# Mutations in a minibinder against a Rhizobiaceae recombinase

A loop tryptophan, lying beside a helix, is the most distinctive residue of the site considered here. The target is a tyrosine-type recombinase/integrase from Rhizobiaceae, possibly a single domain of it.

Target sequence: MTALAGCVPSIRLWRLAGRPTFLPPEKVQKVLDACDRTTAMGHRDYAVLMILAKLGLRASEVATLNLDDIDWQCGTILVHGKGRRQATMPLRHDVGTAIVAYIRHGRPASACRRVFLRTLATHVGFASGCAITMIAKQAPLERAGIDGYAHHGAHLFRHSLATDLCG

Starting binder: ESFDAIADRHREDFRRFFRRETGLDLDDFEIKRNPGETPNSGSFFLRNKDGDEFVAFMHYNPKKRSVRFIIAPIRRRRQ

Computed backbone of the complex, before any changes:
Amino acid sequence: MTALAGCVPSIRLWRLAGRPTFLPPEKVQKVLDACDRTTAMGHRDYAVLMILAKLGLRASEVATLNLDDIDWQCGTILVHGKGRRQATMPLRHDVGTAIVAYIRHGRPASACRRVFLRTLATHVGFASGCAITMIAKQAPLERAGIDGYAHHGAHLFRHSLATDLCG
Amino acid sequence: ESFDAIADRHREDFRRFFRRETGLDLDDFEIKRNPGETPNSGSFFLRNKDGDEFVAFMHYNPKKRSVRFIIAPIRRRRQ
């Protein structure tokens, strides 16, 4: 469902049959390589895409990730899912490196504890997953020359949710 | 070659990096290593008695035989 953008209940059922599958690993890598990591925005985009691609979080989960959810000592991340569900998962070191690079070179100074902050406006977190979805849709895909997918968005990078519990 | 062996070999490189980036003395910090999924990468969690905390990441390139570090503060001691 695409209701993550705050759409009303009249949104039609997800039409999965007409949507592309996840990007293959080589295309994910091309998109990641296309991020301009000499800019603050490029550092942010790279870290967001790494989390989506390697940890499989939803756009809303990335948008609401707080600095305090990352346990750097133990190497884990606490993810706040739908409702009050929480999951602790290992922080992959390539993802951790990307987050640290964003904190060091791209994240503006702010009292806000959100990991990802708006770069060009007031330096607070994103209100919803919509901005994360826009990051996944925008220039990195175009710079990597990726097309042929029906919709560009965070779902192209996520791992399958097939590991959800049965029952 | 293990991450710990690589980290030990490059300890002085890390000491110079840490001093340059933080202005602090690495010898004042307790260090916990978290090896990555390959021996060529991993992280260091650093805490001193004053409550300063940092995380650093090491990436070793075996082709170039070079190391890169990046660091961010996590917590600075309350004054």

All structures and outcomes below are computed predictions, untested by experiment.

In the starting model, binder residues Phe45, Val55, Phe57 and Ile74 gather around target Trp72, while binder Phe57, Ile70 and Ala72 meet Val100 on the target helix. Each trial mutates the working design, meaning the best binder so far, and is compared with it.

## Glutamate in place of Gly36, glutamine in place of Arg47

Binder Gly36, in a loop, grazes target His93, and binder Arg47, on the second strand, only just reaches target Gln73. The pair of mutations is computed to be strongly unfavorable, leaving no reliable binding pose. The loop may need glycine's flexibility, or the shift toward negative charge may hurt, but neither mutation is isolated.

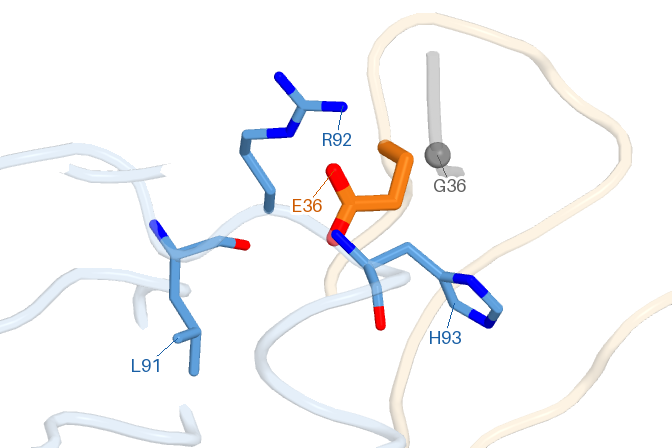
Glutamate in place of Gly36 near target Leu91, Arg92 and His93, with the old residue gray, the new orange and the target blue. Dashes in these pictures mark polar contacts in a single prediction; the text counts only contacts that most of the models share.

## Glutamine in place of Gly36, serine in place of Phe57

This trial changes the same glycine along with third-strand Phe57, whose ring spans target Trp72, His93, Gly96, Thr97 and Val100. The variant is expected to be a much weaker binder and cannot be placed with confidence. Small, polar serine probably leaves this patch uncovered, although losing glycine could also be responsible.

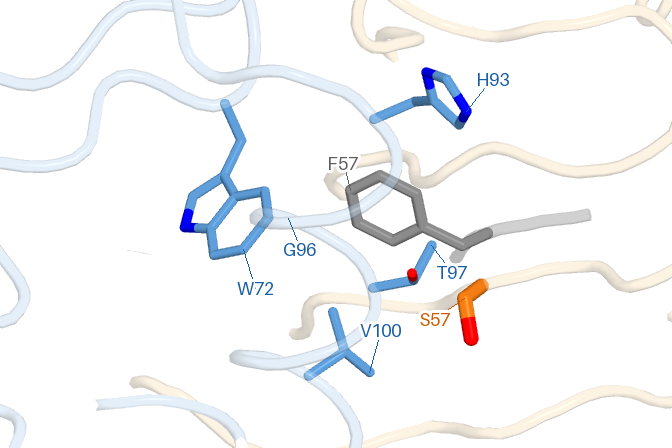
Serine in place of Phe57, facing target Trp72, His93 and Val100.

## Valine in place of both Ile70 and Ile74

Binder Ile70, on the fourth strand, rests against target Val100 and Ala101, while binder Ile74, in the following loop, meets target Trp72. Shortening both is expected to enhance affinity, and both valines enter the working design. They keep the same partners, so the contacts do not explain the gain, and neither can be credited alone.

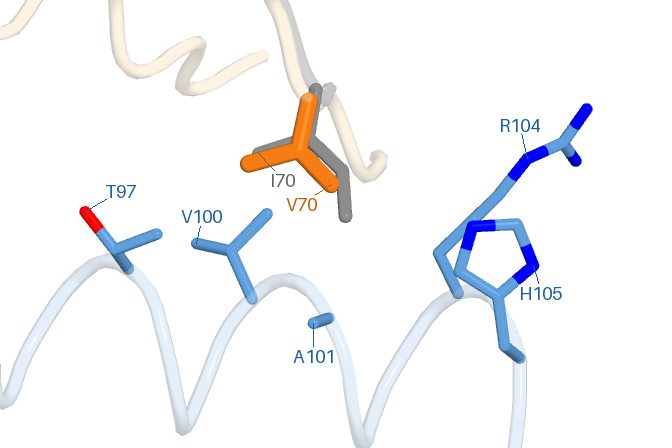
Valine in place of Ile70, beside target Val100 and Ala101.

## Methionine in place of Phe57

The binder's Phe57 bridges target Trp72 and the neighboring helix. Methionine here is computed to be favorable and is carried forward. It gives up target Trp72 but retains His93, Gly96, Thr97 and Val100, and the backbone of binder Met58 gains a hydrogen bond to target His93. A flexible hydrophobic chain may cover the helix while letting the strand settle more closely.

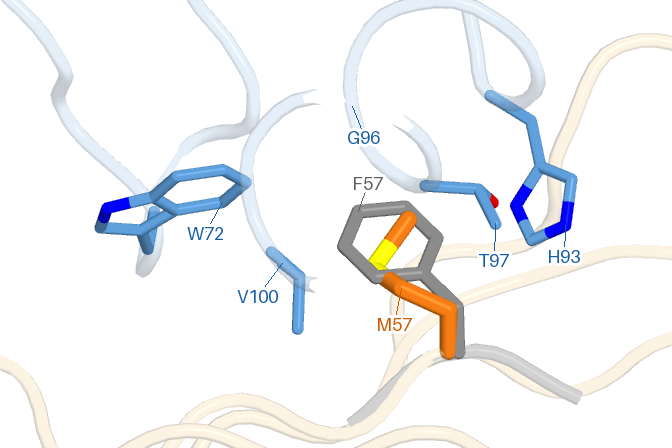
Methionine in place of Phe57, with target Trp72, His93, Gly96, Thr97 and Val100.

## Glutamate in place of Asp13

Asp13, on the binder's first helix, has no persistent contact with the target. Lengthening it is computed to be neutral, so the working design stands. Glutamate preserves the charge and likewise finds no partner.

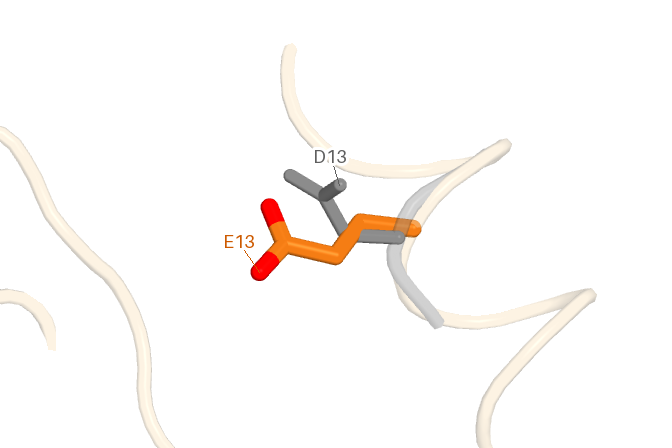
Glutamate in place of Asp13, with no target residue nearby.

## Alanine in place of Ser41

Binder Ser41, on the second strand, lies against target His93. Alanine is expected to leave affinity essentially unchanged and is not adopted. It makes the same contact, suggesting that the hydroxyl is dispensable.

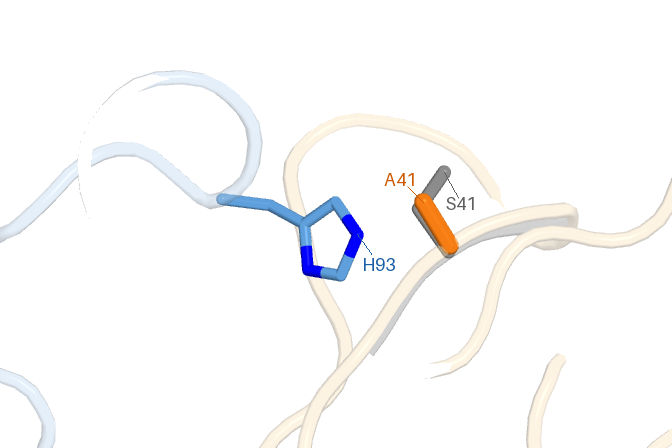
Alanine in place of Ser41, beside target His93.

## Alanine in place of Val67

Val67 belongs to the binder's fourth strand and does not steadily engage the target. No appreciable change is computed for alanine, which also stays outside the interface. Valine is retained.

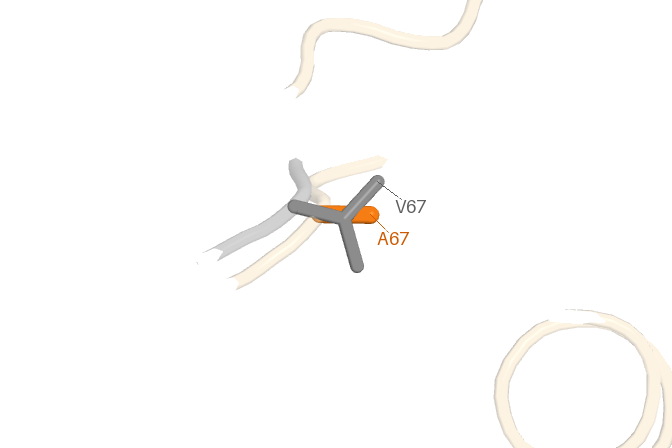
Alanine in place of Val67, away from the target.

## Leucine in place of Val70, isoleucine in place of Val74

Binder Val70 contacts target Val100 and Ala101, and binder Val74 contacts target Trp72. Enlarging both is computed to be neutral, and the valines stay.

Leu70 additionally reaches target Arg104, the Ile74 backbone hydrogen-bonds to target Arg113, and binder Val55 meets target Val100. However, hydrogen bonds are lost from binder Asn34 to target Gln73 and from binder Gly42 and Met58 to target His93. These gains and losses plausibly cancel.

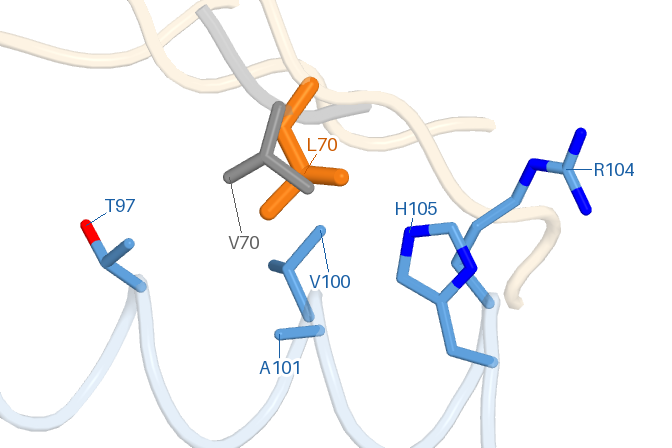
Leucine in place of Val70, near target Val100, Ala101 and Arg104.

## Aspartate in place of both Ser43 and Val55

On the binder's second and third strands, Ser43 brushes target His93 and Val55 leans on target Trp72. The two aspartates are expected to reduce affinity sharply, and no dependable pose emerges. Burying a carboxylate against tryptophan is a likely cost, since the charge must shed water, though the mutation at position 43 may contribute.

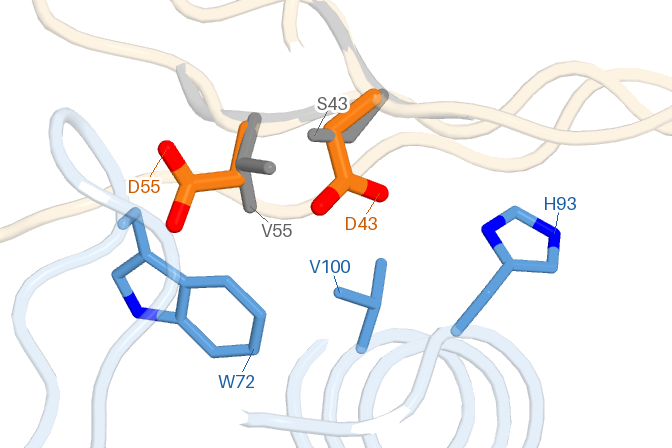
Aspartate in place of Ser43 and Val55, superimposed on the earlier pose near target Trp72, His93 and Val100.

## Valine in place of Ile71, proline in place of Arg76

Binder Ile71, on the fourth strand, skims target Val100 and Arg104, while binder loop residue Arg76 lightly touches target Asp68 and Arg113. The variant is expected to be a comparable binder and is set aside. Val71 remains peripheral, Pro76 settles against target Leu67 and Ile103, and binder Val55 and Val70 gain target Val100 and Arg104, respectively. Additional packing thus need not bring a predicted benefit.

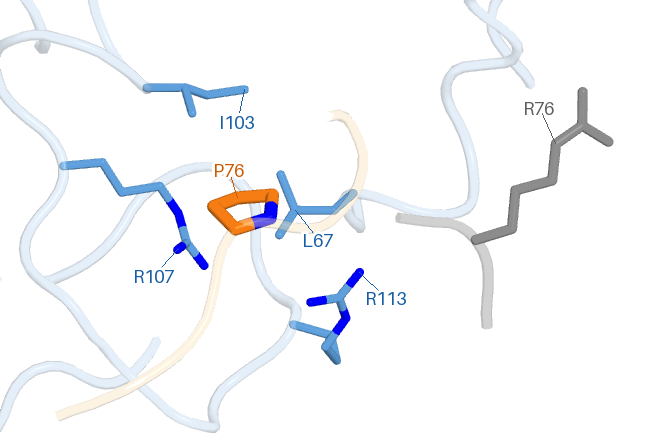
Proline in place of Arg76 near target Leu67 and Ile103, with the old binder superimposed on the new pose.

## Valine in place of Ser41

This mutation puts a branched hydrophobic group where the binder's serine meets target His93. Its computed effect is negligible, and serine remains. Val41 keeps the contact and binder Glu37 also packs against the histidine, apparently to little advantage.

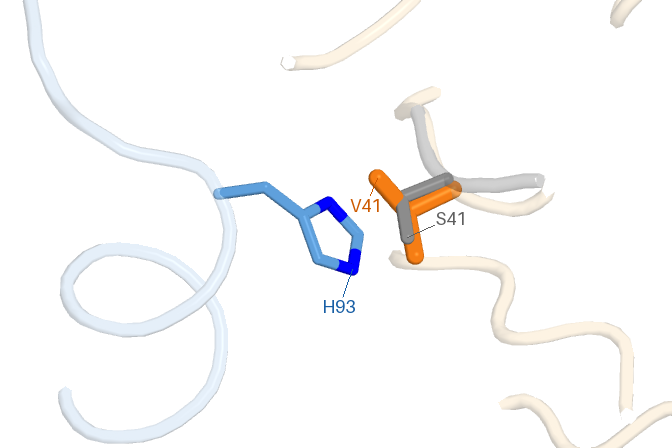
Valine in place of Ser41, against target His93.

## Glutamate in place of Asp13, valine in place of Ile71

Binder Asp13 lies outside the interface, and Ile71 sits at its edge, near target Val100 and Arg104. Together the mutations are expected to preserve affinity, and neither is kept. Both positions remain marginal, which may explain the result, although binder Glu37 gains contact with target His93 and binder Val70 with target Arg104.

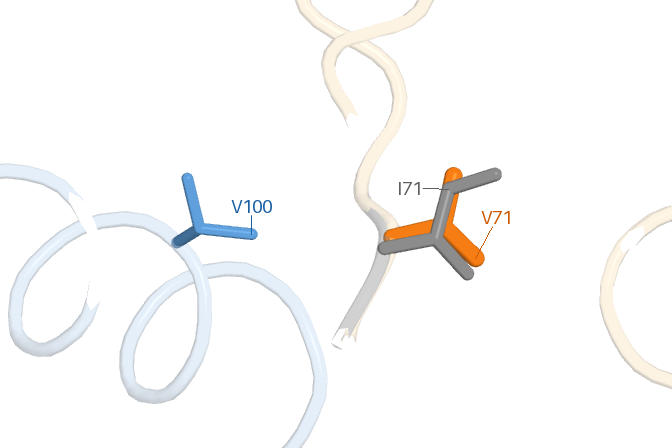
Valine in place of Ile71, near target Val100.

## Leucine in place of Ser41, tyrosine in place of Met58

Both binder residues engage target His93, Ser41 by packing and Met58 through its backbone. The larger side chains are computed to be neutral, leaving the working design unaltered. Both interactions persist, presumably because position 41 has spare room and tyrosine supplies the same backbone groups as methionine.

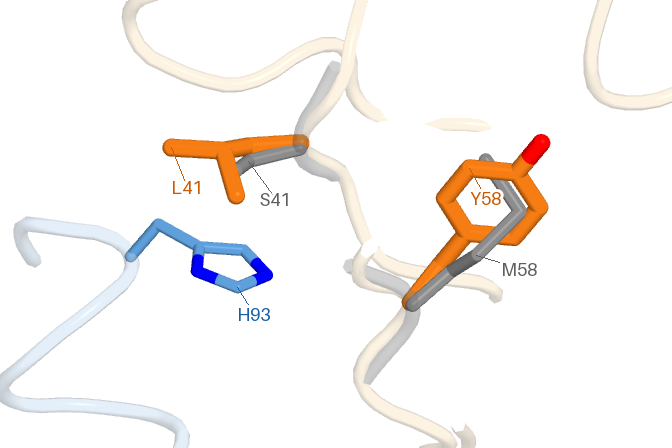
Leucine in place of Ser41 and tyrosine in place of Met58, around target His93.

## Aspartate in place of Arg77

Arg77, in the binder's terminal loop, forms a backbone hydrogen bond to target Asp68. Reversing its charge is expected to make little difference to affinity, and arginine stays. The bond survives although two negative charges now lie close together; water may screen their repulsion.

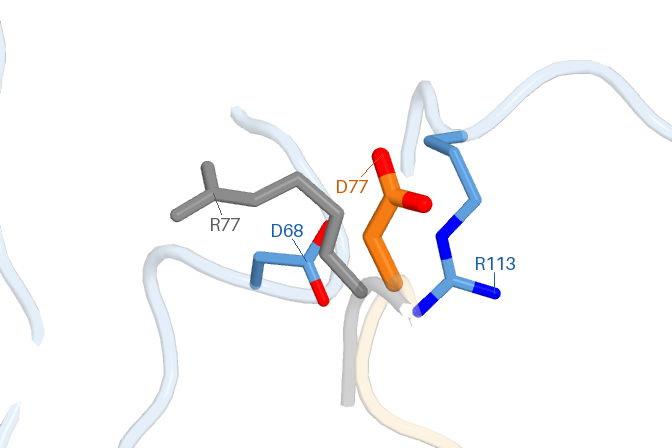
Aspartate in place of Arg77, near target Asp68 and Arg113.

## Arginine in place of Lys32, glutamine in place of Ser41

Binder Lys32, on the first strand, lies along target Gln73 and hydrogen-bonds to its backbone, while binder Ser41 adjoins target His93. This combination is computed to be neutral and is not retained. Both replacements keep those contacts, arginine probably serving as an equivalent donor, though binder Gly42 loses its hydrogen bond to target His93.

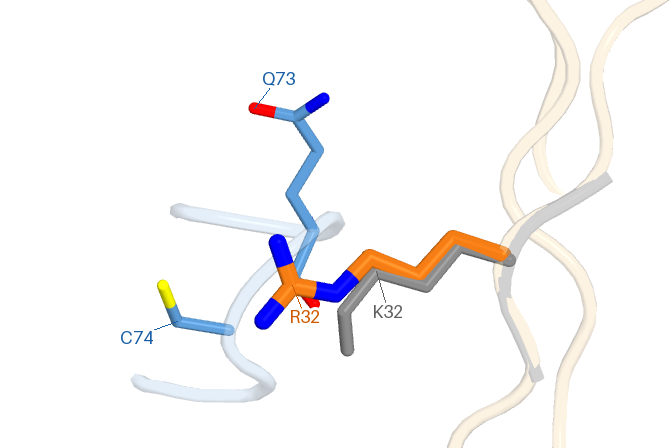
Arginine in place of Lys32, beside target Gln73 and Cys74.

## Lysine in place of Arg76

Binder Arg76 makes only glancing contact with target Asp68 and Arg113. With lysine, similar affinity is expected, so the working design holds. Lysine finds no lasting partner, suggesting that the arginine's contacts contribute little.

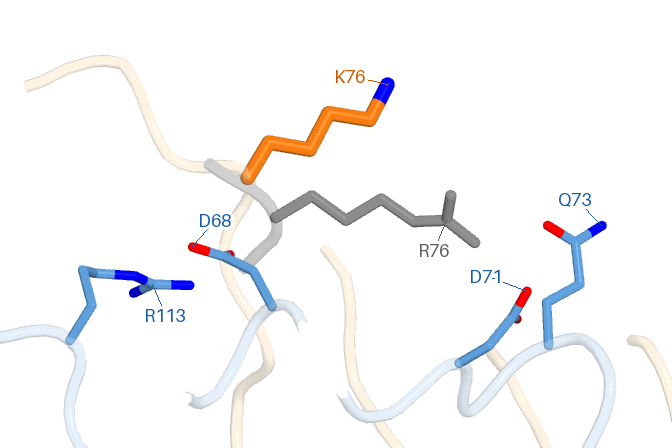
Lysine in place of Arg76, near target Asp68 and Arg113.

## The resulting design and the target's preferences

The best design carries methionine in place of Phe57 and valine in place of both Ile70 and Ile74. It is expected to be a much stronger binder than the starting design, and its interface is modelled with confidence.

Final binder: ESFDAIADRHREDFRRFFRRETGLDLDDFEIKRNPGETPNSGSFFLRNKDGDEFVAMMHYNPKKRSVRFVIAPVRRRRQ

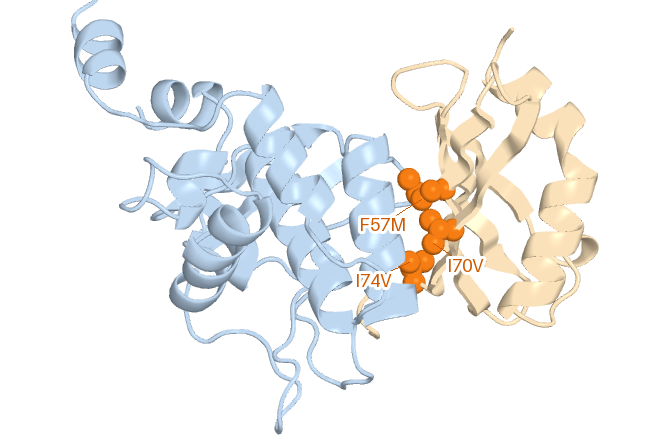
The final complex, with the target pale blue, the binder pale orange and the mutated side chains as orange spheres.

The predictions favor a hydrophobic binder face covering two neighboring features. Binder Phe45, Val55 and Val74 surround target Trp72, while binder Met57, Val70 and Ala72 cover the target helix between His93 and Arg104. Flexible methionine is preferred to phenylalanine at position 57. Paired valines at 70 and 74 are preferred to paired isoleucines, although leucine with isoleucine does about as well, so size alone is no guide.

Polar contacts border this face. Binder Glu21 forms a salt bridge with target Arg104, binder Lys32 and Asn34 hydrogen-bond to the backbone of the target's tryptophan loop, and the binder's backbone engages target His93, Asp68 and Arg113. Their individual contributions are not isolated. Binder position 41 accepts varied side chains, and the mutations tried at 13, 67, 71, 76 and 77 matter little.

The predictions disfavor variants that put serine at binder position 57, place aspartates at 43 and 55, or replace Gly36. Each warning rests on paired mutations, but together they argue for preserving the loop glycine and keeping charged or small polar side chains out of the hydrophobic center.